# An antibody Fv against a DUF4440 protein

The target is a DUF4440 domain-containing protein from Donghicola, or possibly one domain of it. Its site spans helices near the N-terminus, neighbouring strands and connecting loops.

Target sequence: MSIEDDRWRDEIEFWLSPSSFCKLRVAKDAVMVLPQARGIVHGADVLSVLGDADRWDQVSFSDEISLEHGDCFVLAYEARAEAEGRVYRALCSSTYCRSGDRWQMIAHHRNALD

Starting Fv: VH: DVQLQESGPSLVKPSQTLSLTCSVTGDSVTMGIWSWIRKFPGNRLEYMGYVISSNIKHYNPSLKSRISITRDTSKNQYYLDLNSVTTEDTATYYCANLNRGYWGQGTLVTVSA VL: DIVLTQSPATLSVTPGNSVSLSCRASQSIEIQLHWYQQKSHESPRLLIKFAASRMSGIPSRFSGSGSGTDFTLSINSVETEDFGMYFCQQSYSTPLTFGGGTKLEIK

In silico complex, binder last:
């Protein structure tokens, strides 16, 4: 099966799934860059940010680019997310790396548009 | 109140293309993950494929050479095309948004001469 | 493809009693296991996402547990409307796959 297809589905799930699931797919030493929230976060602070994050009902991606490099897969895209009359747009990237049989997110970046 | 409704022929001849439409109300097909699932006689469910955006689609490898999933955002619909059908493609076909748990009623398609 | 094996194939129960339905995956799928109910002449109804997260509107007598390869759907005090087919589905890897189902029927 395509590693790329699985990573794009993982990325959609990252936006739409409950935080308890997202915490399992994010590496414990992951780094996130969230300029319109807590800025640069890492380690345990990542899990806290995921616990506080707004839940989205729907998301769509555009301008998708992916790059496989060794045991890592990088996604870049524009996101449009919606929930209960809220609209959020951002330029995003995520990096997934394989550890054994598992892929985990090790980096995520959201730069809001607007 | 999101609703999905399948429509299309109930009878298709072998070697033809099976074409189905899913009409969606209460949500936009431009958002989320939109799937096709079929249920064979004997209660076996098979994932066929999904579309997320114009660029991101996945098809079950068992169907990859025969399947196409497309959408029309102006009509808020998405579509299944399954080429070169045989009697083994007889099933109830569902459209679904699996992440949110929304399913259509299903439509039985029989493939026979 | 990840194979999901459900057991038993048929489970007969008197209303009021409790049951457990099993789903076993051919490899670890972490918690990416979802449970559906399908009654005659109806579409599948999502009960539980991510092994244990009950969907809104699903009665509390339904619960899910498990991780890795072994998953259980429990129904405490089965009611007459609970009879029908139950399917597990994994979303860990494409293609998405479903279990063969367990038929819950009146004893």
């Amino acid at each position: 099966m395509s590693i790329e297809d699985d990573r794009w589905r993982d990325e959609i799930e990252f936006w739409l799934s409950p935080s308890s699931f997202c915490k399992l797919r994010v590496a414990k030493d992951a780094v996130m860059v969230l300029p319109q929230a807590r800025g640069i976060v890492h380690g345990a602070d990542v899990l806290s940010v995921l616990g506080d994050a707004d839940r989205w009902d729907q998301v769509s991606f555009s301008d998708e680019i992916s790059l496989e490099h060794g045991d890592c897969f990088v996604l870049a895209y524009e996101a449009r997310a919606e929930a209960e009359g809220r609209v959020y747009r951002a330029l995003c990237s995520s990096t997934y790396c394989r550890s054994g049989d598992r892929w985990q997110m090790i980096a995520h970046h959201r730069n809001a548009l607007d | 109140d999101v609703q999905l409704q399948e429509s299309g022929p109930s009878l298709v001849k072998p070697s033809q293309t099976l074409s189905l439409t899913c009409s969606v109300t209460g949500d936009s097909v431009t958002m989320g993950i939109w799937s096709w699932i079929r249920k064979f006689p004997g209660n076996r469910l098979e994932y066929m494929g999904y579309v997320i955006s114009s660029n991101i689609k996945h098809y079950n490898p068992s169907l990859k050479s025969r399947i196409s999933i497309t959408r029309d955002t102006s009509k808020n619909q998405y579509y299944l095309d399954l080429n070169s059908v045989t009697t083994e493609d007889t099933a109830t076909y569902y459209c679904a948004n699996l992440n949110r748990g929304y399913w259509g009623q299903g439509t039985l398609v029989t493939v026979s001469a | 493809d990840i194979v999901l094996t459900q057991s038993p194939a048929t489970l007969s129960v008197t209303p009021g009693n409790s049951v457990s339905l099993s789903c076993r995956a051919s490899q670890s799928i972490e918690i990416q296991l979802h449970w559906y109910q399908q009654k005659s002449h109806e579409s599948p109804r999502l009960l539980i996402k991510f092994a244990a997260s009950r969907m809104s509107g699903i009665p509390s007598r339904f619960s899910g547990s498990g991780s890795g390869t072994d998953f259980t759907l429990s129904i405490n005090s089965v009611e007459t409307e609970d009879f029908g087919m139950y399917f597990c589905q994994q979303s860990y890897s494409t293609p998405l796959t479903f279990g063969g189902g367990t038929k819950l029927e009146i004893k």

Structures and outcomes here are computed, not measured, so every effect on binding is a prediction. Binder residues carry H: or L: for the heavy or light chain, numbered sequentially along each, while target residues have no prefix. Each variant is built on and compared with the reference, the best design so far.

## Contacts around the site

The expectation is that H:H58F/L:F50I greatly weakens binding. In the reference, H:His58 in CDR-H2 rests against Met1 and Asp5, and the ring of L:Phe50 in CDR-L2 covers Ser17, Pro18 and Phe21. The variant has no reliable pose, so the loss of a polar group or of that ring is only a possible cause.

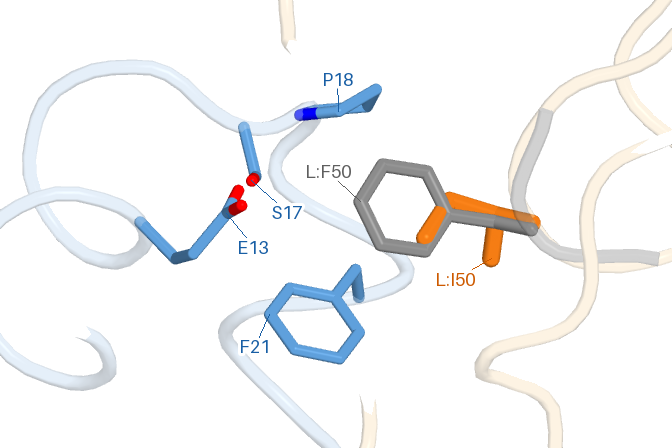
L:F50I overlaid on the reference pose near Glu13, Ser17, Pro18 and Phe21, with the old side chain gray, the new one orange and target residues blue. Here and below, any dashes link polar atoms that lie close in one sampled model; some don't hold up in repeat predictions, and the text doesn't count them.

The L:Q32V form is predicted to grip the target less tightly. L:Gln32 in CDR-L1 lies against Phe21 and hydrogen-bonds to Arg25. The variant's placement is uncertain, but valine is shorter and cannot make that bond, which may explain the decline.

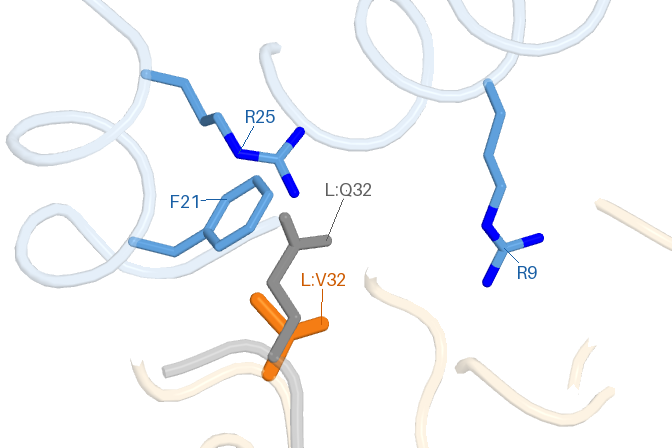
L:Q32V beside Arg9, Phe21 and Arg25.

Should H:M31R be made, modelled recognition deteriorates sharply. H:Met31 in CDR-H1 spreads over Gln58, Val59, Arg80, Ala81 and Glu82. No dependable pose emerges with arginine, whose charge may sit poorly near Arg80 where a neutral side chain fits.

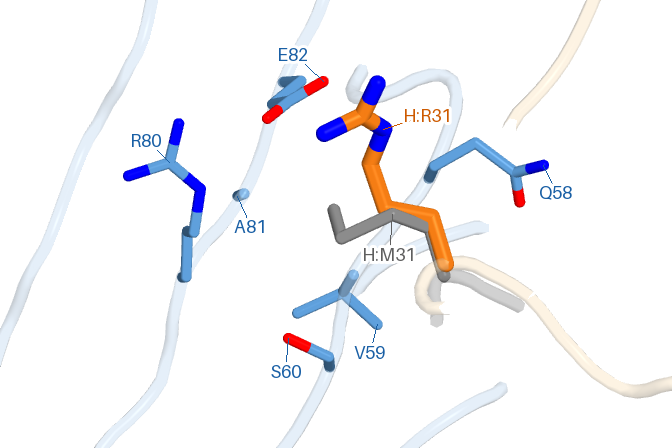
H:M31R overlaid on the reference pose near Gln58, Val59, Arg80 and Glu82.

## Arg9 and its surroundings

The binder bearing H:N55T/H:L98F far outperforms the reference in predicted binding. H:Thr55 keeps the asparagine's hydrogen bond to Glu64. In CDR-H3, H:Phe98 lies against Arg9, whereas leucine had no stable contact. H:Tyr50 gains a hydrogen bond to Arg9 and H:His58 one to Asp5, although some light-chain contacts lapse. An aromatic ring can suit arginine's flat charged group, but neither mutation can be credited alone. Both pass into the reference.

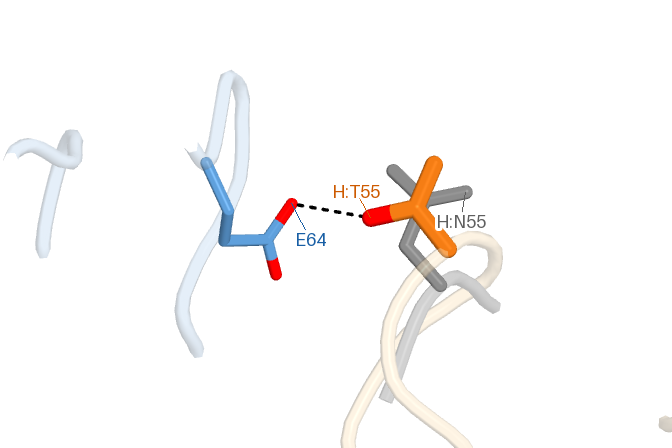
H:N55T beside Glu64.

The H:I33M/L:L96E variant is computed to bind less tightly than the reference. In CDR-H1, methionine keeps the isoleucine's contact with Arg9 but loses Ile12. In CDR-L3, L:Glu96 replaces packing on Arg9 with a salt bridge, and H:Tyr50 loses its hydrogen bond there. The new charge pair may not repay the lost packing and the cost of removing water from a carboxylate.

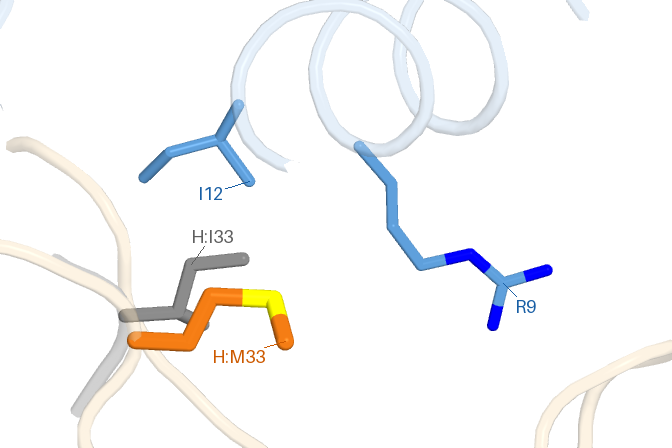
H:I33M beside Arg9 and Ile12.

For H:Y50D/L:S91G, the predicted change in binding is a large decrease. H:Tyr50 in CDR-H2 both packs against Arg9 and hydrogen-bonds to it, while L:Ser91 in CDR-L3 binds it through the backbone. The variant cannot be placed with confidence. Losing the ring could matter, as could a loop loosened by glycine.

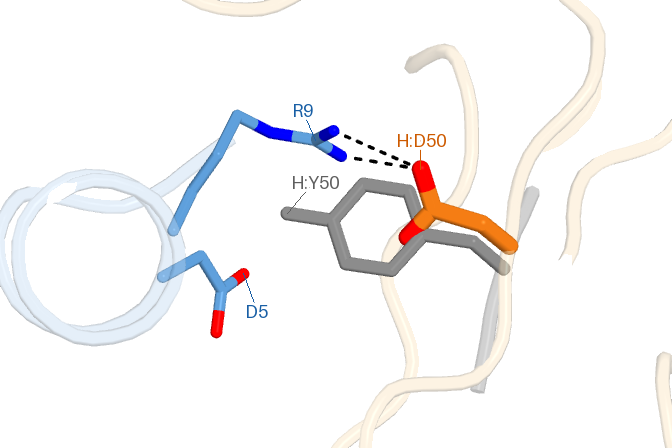
H:Y50D beside Asp5 and Arg9.

The expectation is that H:K57T/L:S93K strengthens binding. Before and after, H:57 only grazes Asp5, and L:93 only grazes Asp6 and Arg9. Elsewhere, L:Ile31 gains contact with Ser20 and Phe21, and L:Gln32 with Phe21. Contacts at the mutated positions do not explain the gain. Both mutations are carried forward.

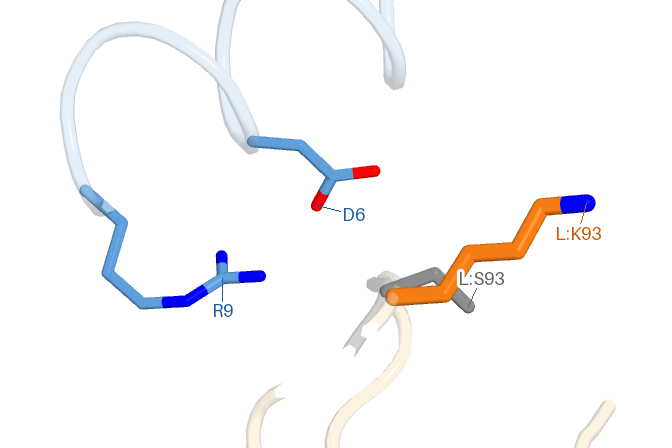
L:S93K beside Asp6 and Arg9.

The H:S28G/H:I52D form is predicted to grip the target far less tightly. H:Ser28 in CDR-H1 has no lasting contact, but H:Ile52 in CDR-H2 sits against Trp8 and Ile12. A charge on this hydrophobic patch is a plausible cause, though the pose is unresolved and the glycine may contribute.

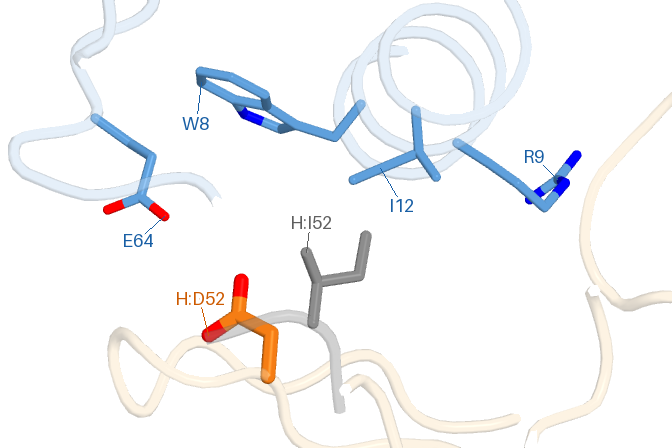
H:I52D overlaid on the reference pose near Trp8, Arg9, Ile12 and Glu64.

Should H:D27Y/H:Y50D be made, modelled recognition deteriorates greatly. In CDR-H1, H:Tyr27 trades the aspartate's hydrogen bond to Gln58 for packing. H:Asp50 forms a salt bridge with Arg9, but H:Phe98 and L:Ser91 lose their hold on that residue. A salt bridge may be a poor substitute for the network around this arginine.

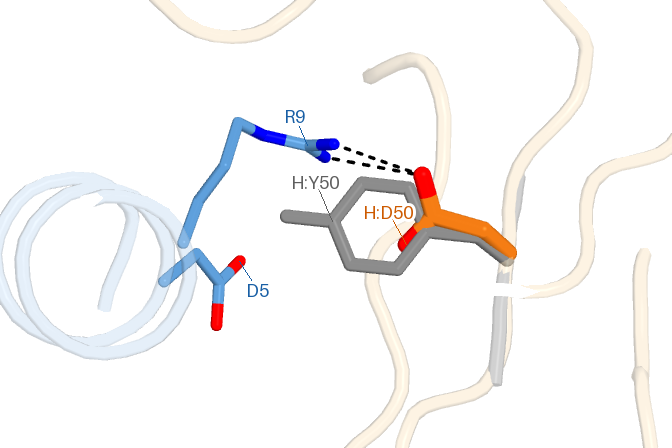
H:Y50D beside Asp5 and Arg9.

## The Phe21 patch and Glu64

The binder bearing L:S53Y performs about like the reference in predicted binding. Serine and tyrosine at this CDR-L2 position both touch Pro18, while L:Ile31 loses Phe21. The larger ring finds no new partner and is not retained.

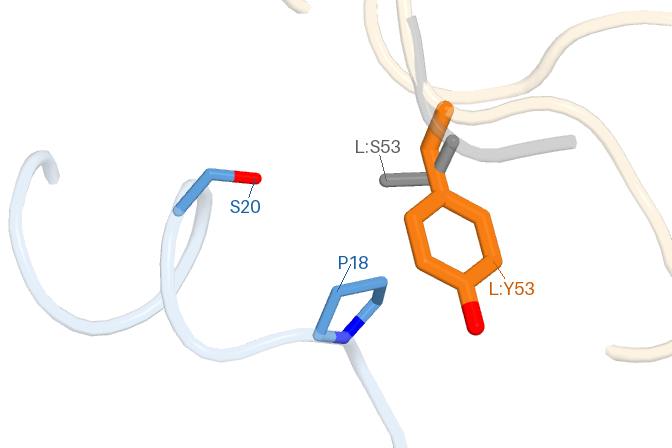
L:S53Y beside Pro18 and Ser20.

The H:R100L/L:I31G variant is computed to bind less tightly than the reference. H:Arg100 in CDR-H3 only brushes Asp57 and Gln58, and leucine makes no stable contact. L:Ile31 in CDR-L1 covers Ser20, Phe21 and Leu24, whereas glycine scarcely reaches Leu24. H:Met31 also slips off Gln58, Val59 and Ser60. Reduced packing by both chains probably contributes.

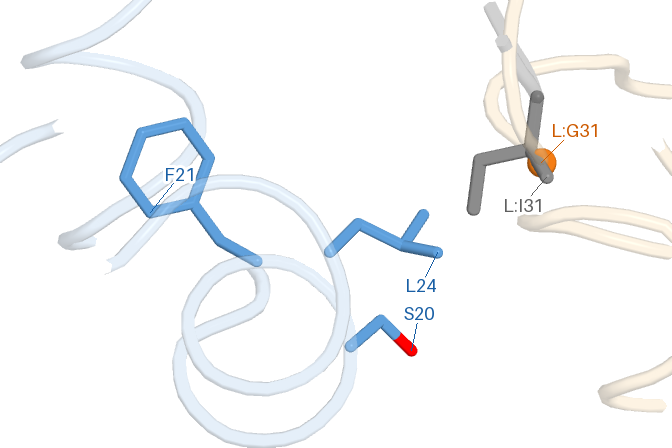
L:I31G beside Ser20, Phe21 and Leu24.

For H:S53R/H:T55N, the predicted change in binding is a steep decrease. The reference serine and threonine in CDR-H2 both hydrogen-bond to Glu64. H:Arg53 forms salt bridges with Glu4 and Glu64 and touches Trp8, but H:Asn55 disengages and H:Ile56 loses Trp8 and Glu64. The long arginine may crowd a loop better served by small side chains.

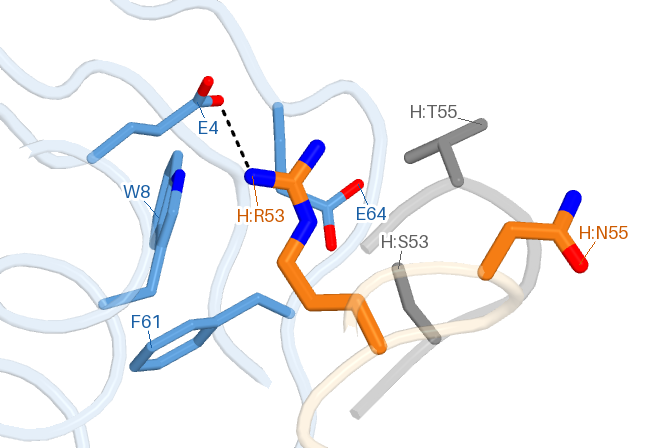
H:S53R/H:T55N beside Glu4, Trp8, Phe61 and Glu64.

The expectation is that H:I56R/L:E30D greatly weakens binding. In CDR-H2, H:Arg56 keeps the isoleucine's contact with Trp8 and pairs with Glu4, but both it and H:Thr55 let go of Glu64. In CDR-L1, L:Glu30 forms salt bridges with Arg25 and Arg102, while the shorter aspartate holds only Arg102 of the two. Either loss could be responsible.

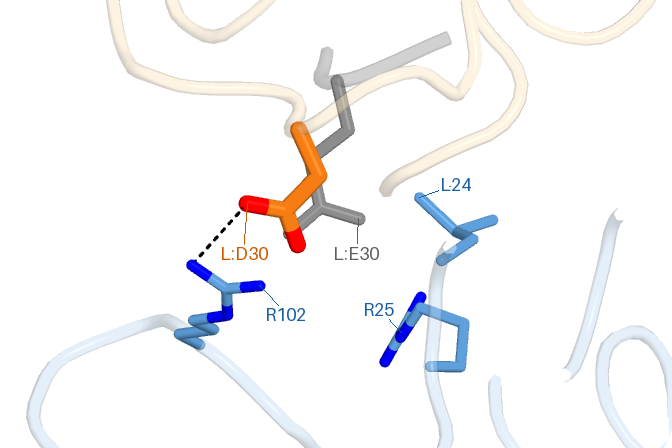
L:E30D beside Leu24, Arg25 and Arg102.

The H:T55N/L:I31L form is predicted to grip the target much less tightly. H:Asn55 loses the hydrogen bond to Glu64, though H:Ser54 picks one up. L:Leu31 gives up Ser20 and Phe21 and hardly meets Leu24. Leucine and isoleucine are the same size, so branching may matter here, though the asparagine clouds that inference.

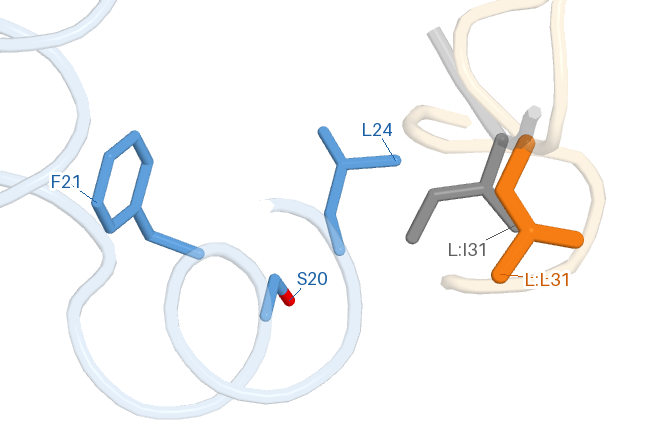
L:I31L beside Ser20, Phe21 and Leu24.

## Asp5, Arg9 and the flanking contacts

Should H:M31A/H:Y50F be made, modelled recognition deteriorates. H:Ala31 keeps Gln58 but no longer reaches Val59, Ser60 or Glu82. H:Phe50 lacks the hydroxyl that bonded to Arg9 and only skims that residue and Asp5. Both the methionine's length and the tyrosine's hydroxyl may be useful.

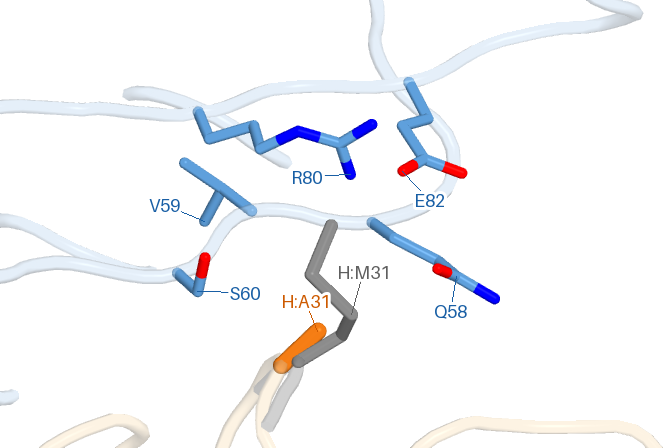
H:M31A beside Gln58, Val59, Ser60, Arg80 and Glu82.

The binder bearing H:Y50R/H:T55S falls far below the reference in predicted binding. The replaced residues hydrogen-bond to Arg9 and Glu64, respectively, and the variant has no trustworthy pose. Serine keeps a hydroxyl, so an arginine facing Arg9 is the likelier, though unproven, cause.

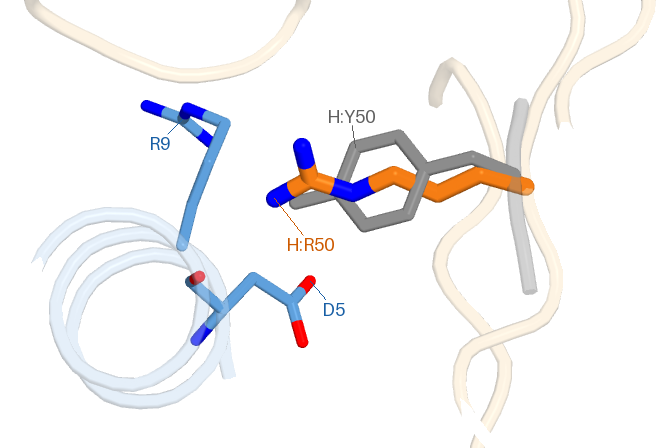
H:Y50R overlaid on the reference pose near Asp5 and Arg9.

The H:H58S variant is computed to bind more tightly than the reference. Serine, like histidine, touches Asp5 and hydrogen-bonds to it. L:Thr94 gains contact with Ser2 and a hydrogen bond to Arg9, while L:Glu30 loses Leu24. A smaller polar side chain may give nearby CDR-L3 room to settle. This mutation joins the reference.

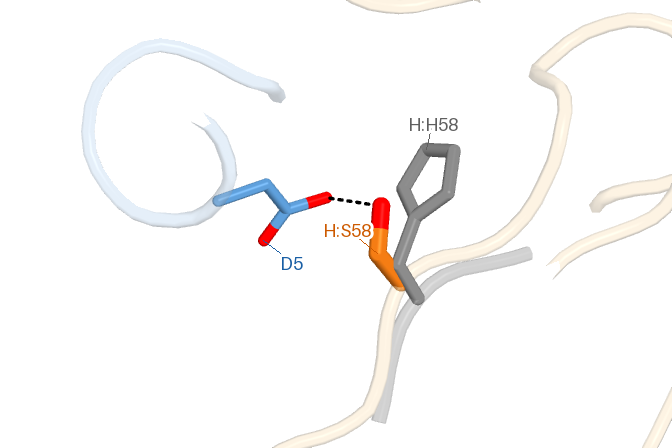
H:H58S beside Asp5.

For L:E30D/L:S91R, the predicted change in binding is a large decrease. Aspartate again keeps Arg102 and loses Arg25. L:Arg91 preserves the backbone bond to Arg9 but brings a bulky positive side chain close to it, and H:Phe98 loses a contact with Glu13. Shorter reach and crowding are both plausible causes.

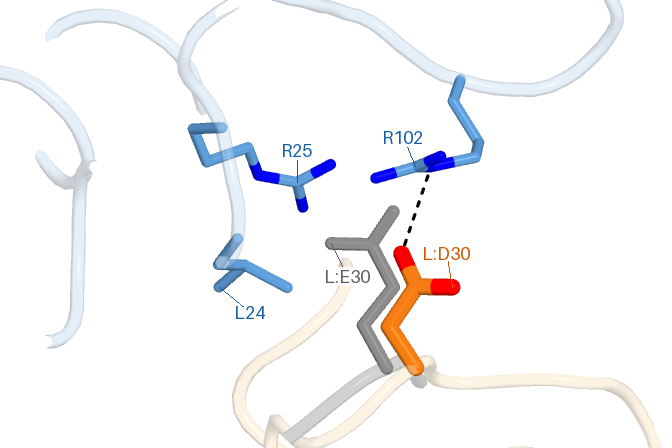
L:E30D beside Leu24, Arg25 and Arg102.

## The whole interface

The best design carries H:N55T/H:K57T/H:H58S/H:L98F/L:S93K. It is predicted to bind far better than the starting Fv, and its interface is modelled with confidence.

Final Fv: VH: DVQLQESGPSLVKPSQTLSLTCSVTGDSVTMGIWSWIRKFPGNRLEYMGYVISSTITSYNPSLKSRISITRDTSKNQYYLDLNSVTTEDTATYYCANFNRGYWGQGTLVTVSA VL: DIVLTQSPATLSVTPGNSVSLSCRASQSIEIQLHWYQQKSHESPRLLIKFAASRMSGIPSRFSGSGSGTDFTLSINSVETEDFGMYFCQQSYKTPLTFGGGTKLEIK

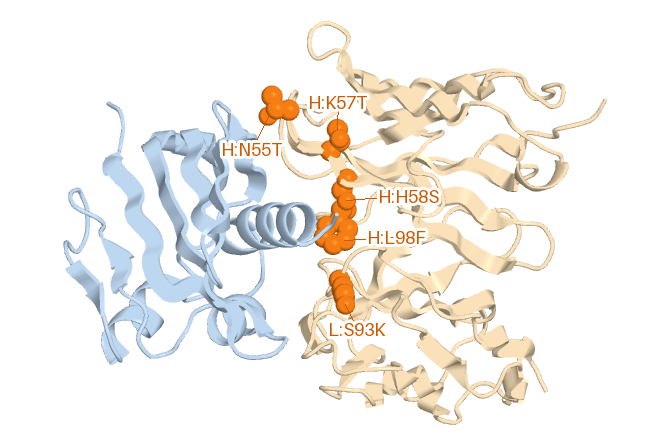
The final complex, with the target pale blue, the binder pale orange and side chains that differ from the start shown as orange spheres.

Most mutations come in pairs, so preferences at single positions remain inferences. Around Arg9, the predictions favor neutral partners: H:Tyr50 with its hydroxyl, H:Ile33 and L:Leu96 for packing, and hydrogen bonds from L:Thr94 and the backbone of L:Ser91 and L:Tyr92. Nearby, aromatic H:Phe98 finally rests on Glu13.

Small hydroxyl side chains suit the acidic residues, with H:Ser53 and H:Thr55 at Glu64 and H:Ser58 at Asp5. Nonpolar side chains supply the packing: H:Ile52 and H:Ile56 at Trp8, L:Ile31 and L:Phe50 at Phe21, and H:Met31 along the strands. Arg25 appears to want the reach of L:Gln32 and L:Glu30, the latter also pairing with Arg102.

The predictions discourage shortening these long side chains, placing new charges against Arg9 or the hydrophobic patches, and trading a close fit for an extra salt bridge.